# A minibinder against a fungal AdoMet activation domain-containing protein

The binder covered a mostly helical surface of a fungal AdoMet activation domain-containing protein, where lysines and arginines lay among aromatic side chains, with the target's N terminus at one edge.

Target: MVKSDQDVIKDFNKTVNMTADELEKWLKLEASQNSGWSKDDGSGESVGHESGRKIIAILQKNPKKDPSKYDQDDIAHMRKVAAYNKRHLAQEEKAKQDTESNSYKSLKNWGHDAQKS

Starting binder, 94 residues: SEQEEIDERRKNALNPYFFKIDPILFAAEREKNLRRRIRKYRIILRILENEIFPLYRRLNPRLQRKYSEIIDLEEELAEEVREKLAADEEELAQ

Here is the predicted structure of the unmutated complex.
């Protein structure tokens, strides 16, 4: 069954535990860029890094997390983020806690800092 | 505990399939060549329907309950990919 927008917003806010400021700082680091899939040859930006930028925009546009203020493009990305975080949080328990692992770094690009959990 | 180790091993048997899906899905979202995008969607569905869903169905009830939320997300993904595949297949036929 496809999750409602309401449930997607809830899942997003539950799994994204970084603030916009924290995520912005993280995305400036080289470690952030080295931890994900490349978008294409020309951009130099990873898929996860691009996702992180979209998350920042969503958080900044709606700092009070009012469910009625998310537009449909934001909800579409929030659905991807919630799905990504839930799948990866279920998978590699030890790697998520290792700050040097690709798992840890990738989750941070998607707004989840395992050290805060 | 021995039960935690058993649960971890069963979960890790599924990890290769999840890791296969993400890169293919991200590549499909960027793929502009219609035939290549259709192929990627078909691969994703094959992994979900032929590997992931059957593995989940064979898990004991405790593990099924533990992973029920992720299976719901994978079912959502499969539905979305079926819709995108059908749209691309219709476009290719024109």

Binder helix 1 lay against target Trp37, Tyr84 and His88, while helix 3 ran past target Lys86 and Arg87 toward Val2. All structures and outcomes here were computed from a model, so they are plausible predictions that no experiment has checked.

## Trial 1

The mutation p.Lys66Arg left the ranking essentially unchanged, and the starting design remained the current lead. Neither side chain held a steady target contact from this helix 3 position, although binder Asn15 gained a hydrogen bond to target Glu92.

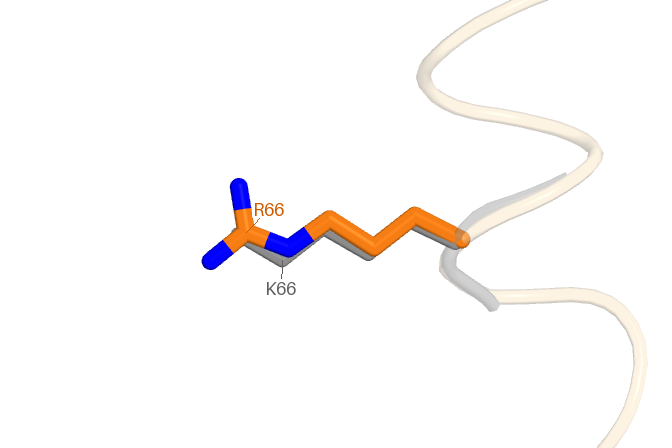
The p.Lys66Arg site, old binder overlaid on the new pose, with the old side chain gray and the new orange; target residues, otherwise blue, are too distant to appear. Only one of the repeated predictions is pictured each time, with dashes for its possible hydrogen bonds; the description keeps to bonds found in a majority of the models.

## Trial 2

With p.Glu74Asp, the design ranked about the same, and the mutation was set aside. The shorter acid on helix 3 kept the salt bridge to target Arg87 but stopped packing against it, and binder Glu76 lost touch with target Lys3.

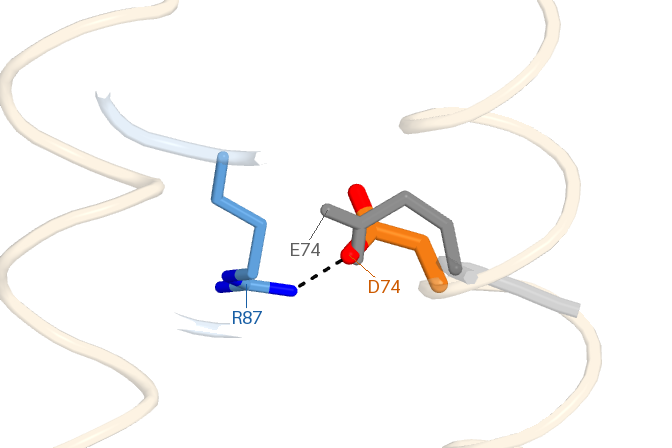
The p.Glu74Asp mutation beside target Arg87.

## Trial 3

The combination p.Lys11Tyr + p.Phe19Asp + p.Ile70Gln ranked worse. Binder Lys11 had only grazed target Gln91, whereas Phe19 had rested on target His88 and Ile70 on target Ala90. The variant could not be placed reliably. Making hydrophobic contact residues polar was a plausible cause, but no mutation was tested alone.

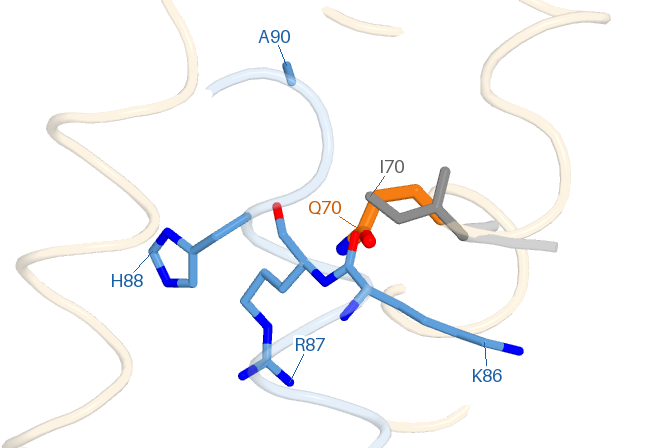
The p.Ile70Gln site with target Lys86, Arg87, His88 and Ala90.

## Trial 4

By the model, p.Leu25Glu made the design less likely to bind. Leu25 on binder helix 1 had no persistent target contact, and the variant had no dependable pose, so the contacts did not explain the result.

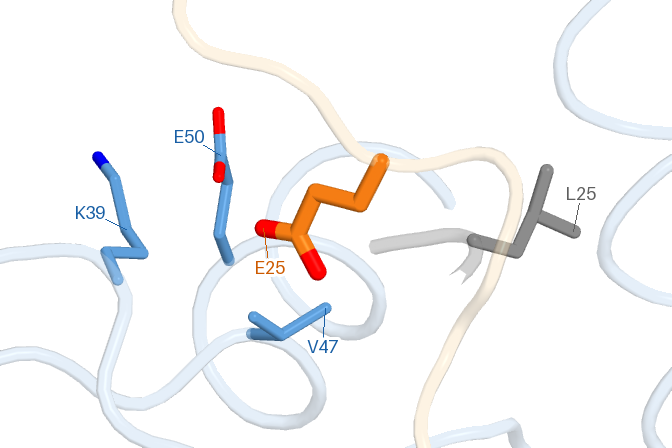
The p.Leu25Glu variant overlaid on the earlier pose, near target Lys39, Val47 and Glu50.

## Trial 5

The combination p.Pro23Phe + p.Glu76Asp + p.Glu80Ile ranked better and became the current lead. Phe23 lay against target Trp37, as proline had. Asp76 stayed on target Val2 and traded packing against target Lys3 for a hydrogen bond to its backbone. Where Glu80 had only brushed target Arg79, Ile80 packed against both it and Val2.

Added nonpolar contact may have helped, though the credit could not be divided. Binder Glu69 also came near the like charge of target Asp11.

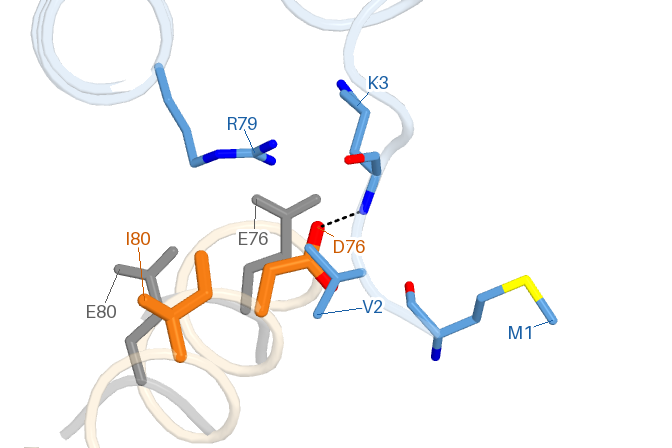
The p.Glu76Asp + p.Glu80Ile mutations with target Met1, Val2, Lys3 and Arg79.

## Trial 6

Introducing p.Glu74Met made the design rank far worse. Binder Glu74 had formed a salt bridge with target Arg87, which neutral methionine cannot do, and the model no longer settled on a pose. Since aspartate had been tolerated, charge seemed to matter more than length.

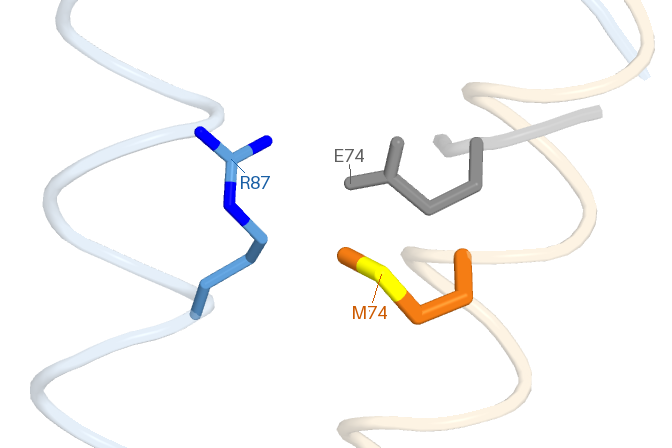
The p.Glu74Met mutation beside target Arg87.

## Trial 7

The p.Ile70Glu variant was far less likely to bind, by the model. Binder Ile70 had packed against target Lys86 and Arg87, and with glutamate the placement became uncertain. An acid might seem suited to those neighbours, but their long hydrocarbon stems probably favored a nonpolar partner.

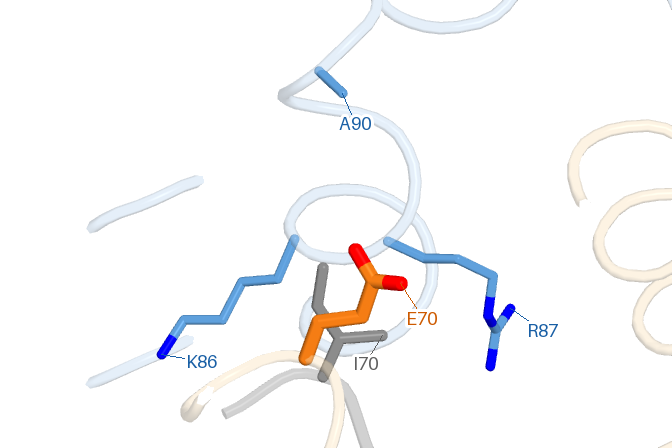
The p.Ile70Glu site with target Lys86, Arg87 and Ala90.

## Trial 8

With p.Asp22Glu, the design ranked far better and took over as the current lead. Asp22 on binder helix 1 had offered only a salt bridge to target Arg87. Glutamate kept it, hydrogen-bonded to target His88 and packed against target Tyr84, Arg87 and His88.

The extra methylene apparently let the binder sit more snugly: its Lys11 and Asn15 gained hydrogen bonds to target Gln91 and His88, respectively, and its Lys66 formed a salt bridge with target Glu93.

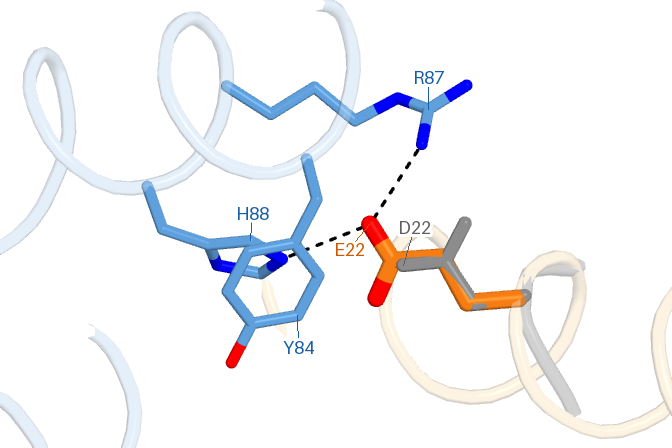
The p.Asp22Glu mutation among target Tyr84, Arg87 and His88.

## Trial 9

Together, p.Phe23Thr + p.Leu25Asp + p.Glu69Gly ranked worse. Phe23 had covered the target loop from Trp37 to Asp40, where threonine made no lasting contact. Asp25 scarcely reached target Lys80, on which leucine had rested, and Gly69 gave up packing and a salt bridge with target Lys86. Any of these losses could have outweighed removing the repulsion from target Asp11.

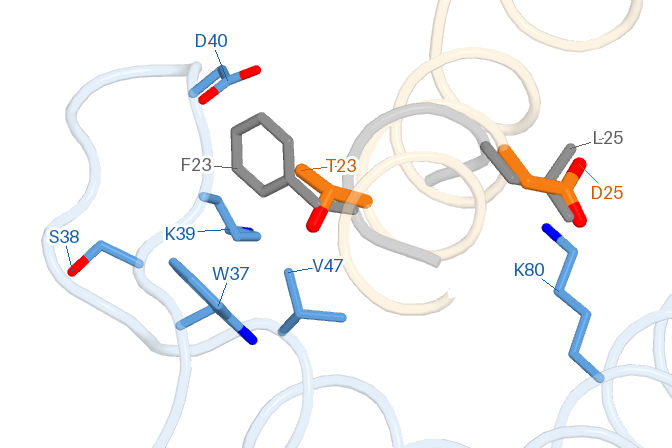
The p.Phe23Thr + p.Leu25Asp mutations with target Trp37 to Asp40, Val47 and Lys80.

## Trial 10

Tried on the current lead, p.Glu74Asp ranked better and was carried forward. Aspartate again kept the salt bridge to target Arg87 without the packing. Binder Asn15 gained a backbone hydrogen bond to target Gln91, Phe23 reached target Val47, and Lys66 met target Ala90. Binder Glu69 escaped target Asp11 but stopped packing against target Lys86, and Arg30 lost a salt bridge to target Asp40.

The same mutation had been neutral in trial 2, so its benefit probably depended on those adopted since.

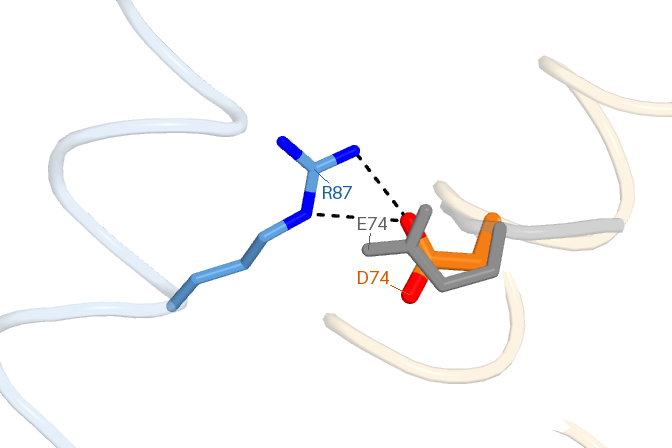
The p.Glu74Asp site with target Arg87.

## Trial 11

The model rated p.Ile70Gln + p.Leu73Trp + p.Glu79Leu far less likely to bind. Gln70 kept isoleucine's contact with target Arg87 but lost Lys86. Trp73 spread beyond leucine's target partners, Lys3 and Ala83, to Val8, Asp11, Ala82 and Lys86, while Leu79 added target Met1 to Val2.

Despite this broader helix 3 contact, binder Asn15 lost its hydrogen bond to target His88 and exchanged its backbone bond to target Gln91 for another hydrogen bond. The added bulk may have unsettled helix 1.

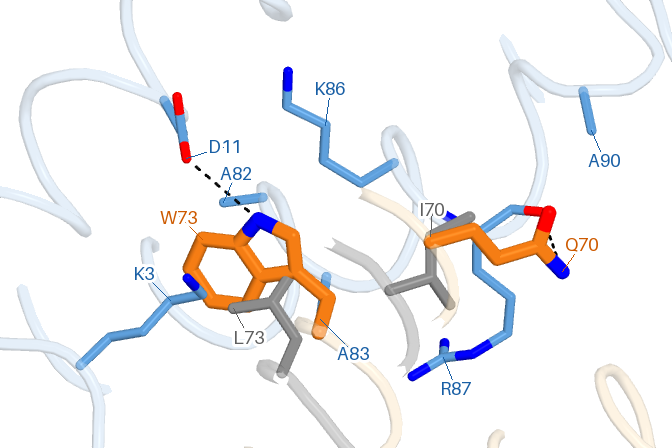
The p.Leu73Trp + p.Ile70Gln mutations with target Lys3, Asp11, Ala83, Lys86 and Arg87.

## Trial 12

A worse ranking followed p.Lys11Thr + p.Phe18Tyr + p.Glu29Leu. On helix 1, Thr11 lost the backbone hydrogen bond to target Gln91, and Tyr18 left that residue while staying on target Arg87. Leu29 still lay against target Lys80 but could not pair with its charge. Binder Glu22 also lost its salt bridge to target Arg87, so the cost may have been shared among polar contacts.

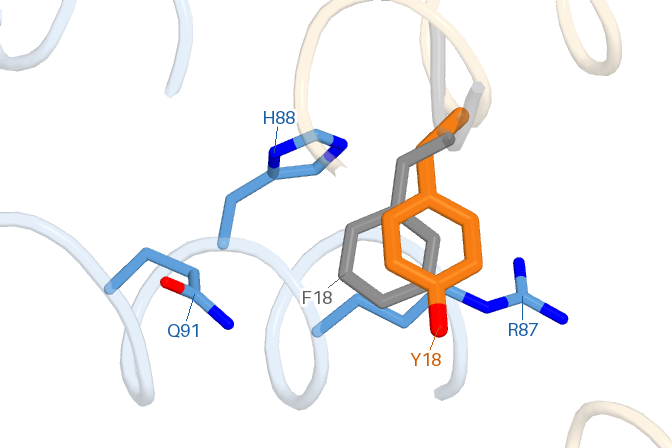
The p.Phe18Tyr site with target Arg87, His88 and Gln91.

## Trial 13

On its own, p.Glu69Trp ranked far worse. It replaced a salt bridge to target Lys86 with packing against Lys86 and Ala90, while binder Asn15, Phe23 and Lys66 each lost contact. Glycine here had also been part of a poorer variant, which was consistent with a useful role for the acid.

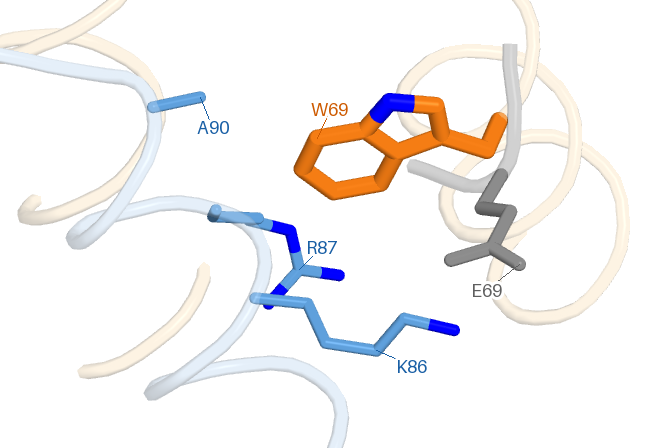
The p.Glu69Trp mutation beside target Lys86, Arg87 and Ala90.

## Trial 14

Binding became far less likely, by the model, with p.Lys11Arg + p.Lys66Glu + p.Leu73Lys. No trustworthy pose emerged. Binder Lys11 had hydrogen-bonded to target Gln91, Lys66 had paired with target Glu93, and Leu73 had sat against target Lys3 and Ala83. The latter two mutations would have brought like charges together, a possible but untested explanation.

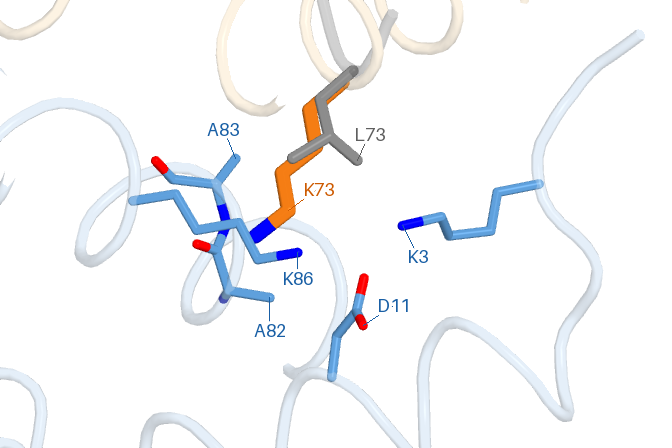
The p.Leu73Lys site overlaid on the earlier pose, with target Lys3, Asp11, Ala82, Ala83 and Lys86.

## Trial 15

The p.Tyr67Lys variant ranked far worse. On helix 3, tyrosine had rested on target Ala90 and hydrogen-bonded to its backbone and to target Gln91, whereas lysine only skimmed Gln91. Binder Lys11 and Asn15 lost hydrogen bonds too, suggesting that the ring helped seat both helices.

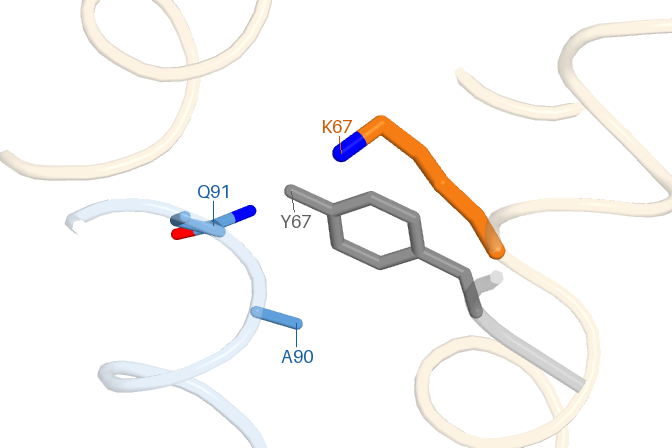
The p.Tyr67Lys mutation with target Ala90 and Gln91.

## Trial 16

Combining p.Leu14Pro + p.Phe18Tyr + p.Phe23Ile gave a far worse ranking. Pro14 pressed on target Gln91, which leucine had hardly reached, and Tyr18 traded that residue for a hydrogen bond to target Arg87. Ile23 lost phenylalanine's contacts with target Trp37, Lys39 and Val47. Binder Glu5 now met target Trp37, implying that helix 1 had shifted, perhaps because proline disrupts helical hydrogen bonding.

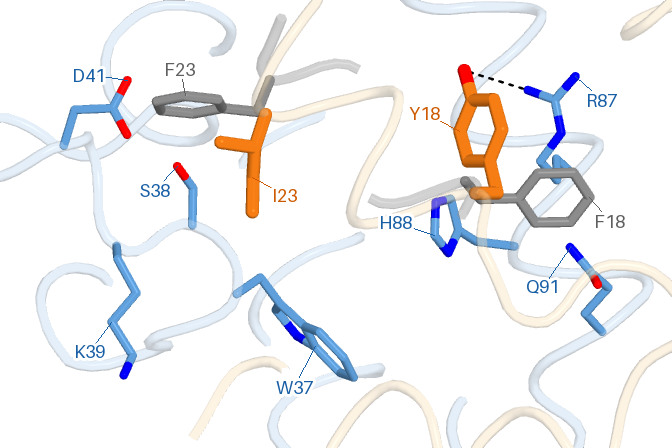
The p.Phe23Ile + p.Phe18Tyr mutations with target Trp37, Ser38, Lys39, Arg87 and Gln91.

## Trial 17

The design carrying p.Asn15Asp + p.Lys20Phe + p.Ile80Val was predicted to be far less likely to bind. Asn15 had hydrogen-bonded to target His88, Gln91 and Glu92, but aspartate merely grazed Gln91. Position 20 stayed marginal to target Trp37, and the smaller Val80 kept target Val2 but lost Arg79. Replacing an amide donor with a negative charge near target Glu92 was a reasonable suspect, though it was not isolated.

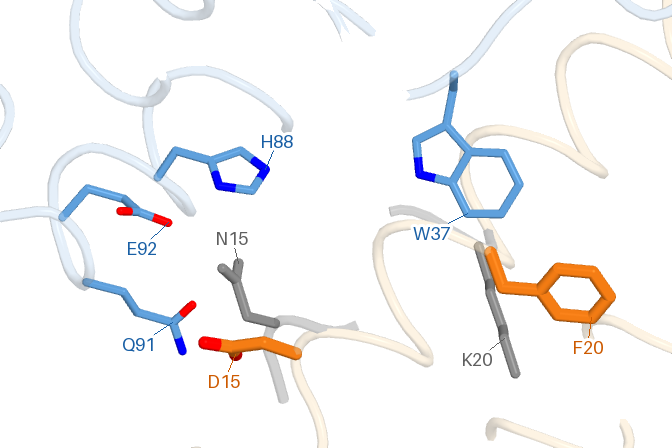
The p.Asn15Asp + p.Lys20Phe mutations with target Trp37, His88, Gln91 and Glu92.

## Trial 18

With p.Ile70Tyr, the design ranked far worse. Isoleucine had lain across target Lys86 and Arg87, while tyrosine covered Arg87, Ala90 and Gln91. Binder Lys11 and Asn15 lost hydrogen bonds in that region, so the ring may have crowded helix 1.

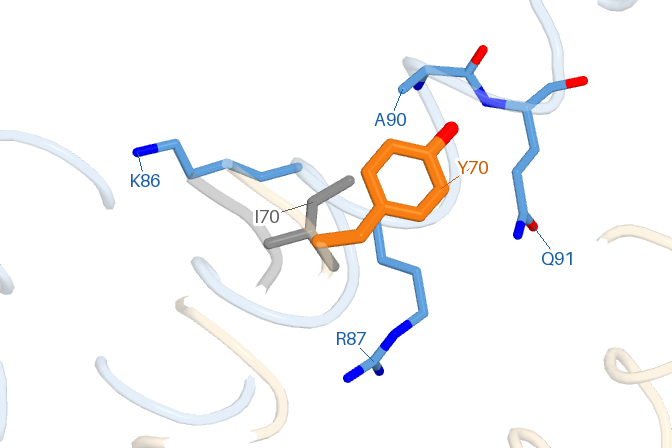
The p.Ile70Tyr site with target Lys86, Arg87, Ala90 and Gln91.

## What the predictions favored

The best design came from trial 10 and carried p.Asp22Glu + p.Pro23Phe + p.Glu74Asp + p.Glu76Asp + p.Glu80Ile. It ranked far better than the start, with a confidently predicted interface.

Final binder: SEQEEIDERRKNALNPYFFKIEFILFAAEREKNLRRRIRKYRIILRILENEIFPLYRRLNPRLQRKYSEIIDLDEDLAEIVREKLAADEEELAQ

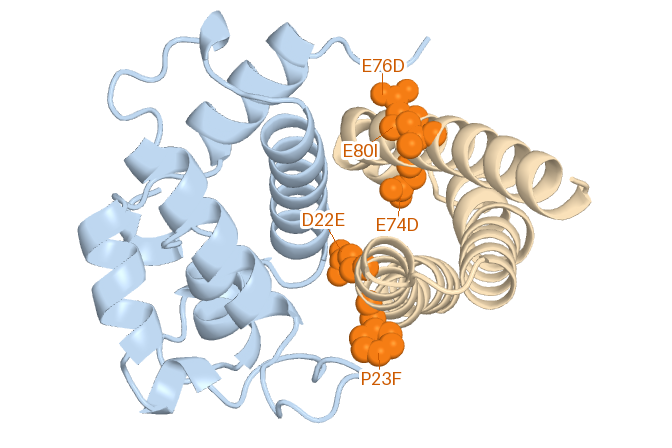
The final complex, target pale blue and binder pale orange, with side chains that differ from the start as orange spheres.

The predictions favored binder acids facing target Arg87: glutamate at 22 and, in the final setting, aspartate at 74. Binder Glu29 and Glu69 paired with target Lys80 and Lys86, while the binder's Asn15 amide and Tyr67 ring supported hydrogen bonding around target Gln91.

Nonpolar contact came from binder phenylalanines 18, 19, 23 and 26 and aliphatic residues at 25, 70, 73 and 80, although Phe26 was never varied and most were changed only in combination.

The model disfavored removing the acid at binder position 74, placing an acid at 25 or 70, putting lysine at 67, or adding large rings at 69 or 70. Bulkier side chains on helix 3 could touch more of the target, yet those designs ranked far worse and lost hydrogen bonds from helix 1.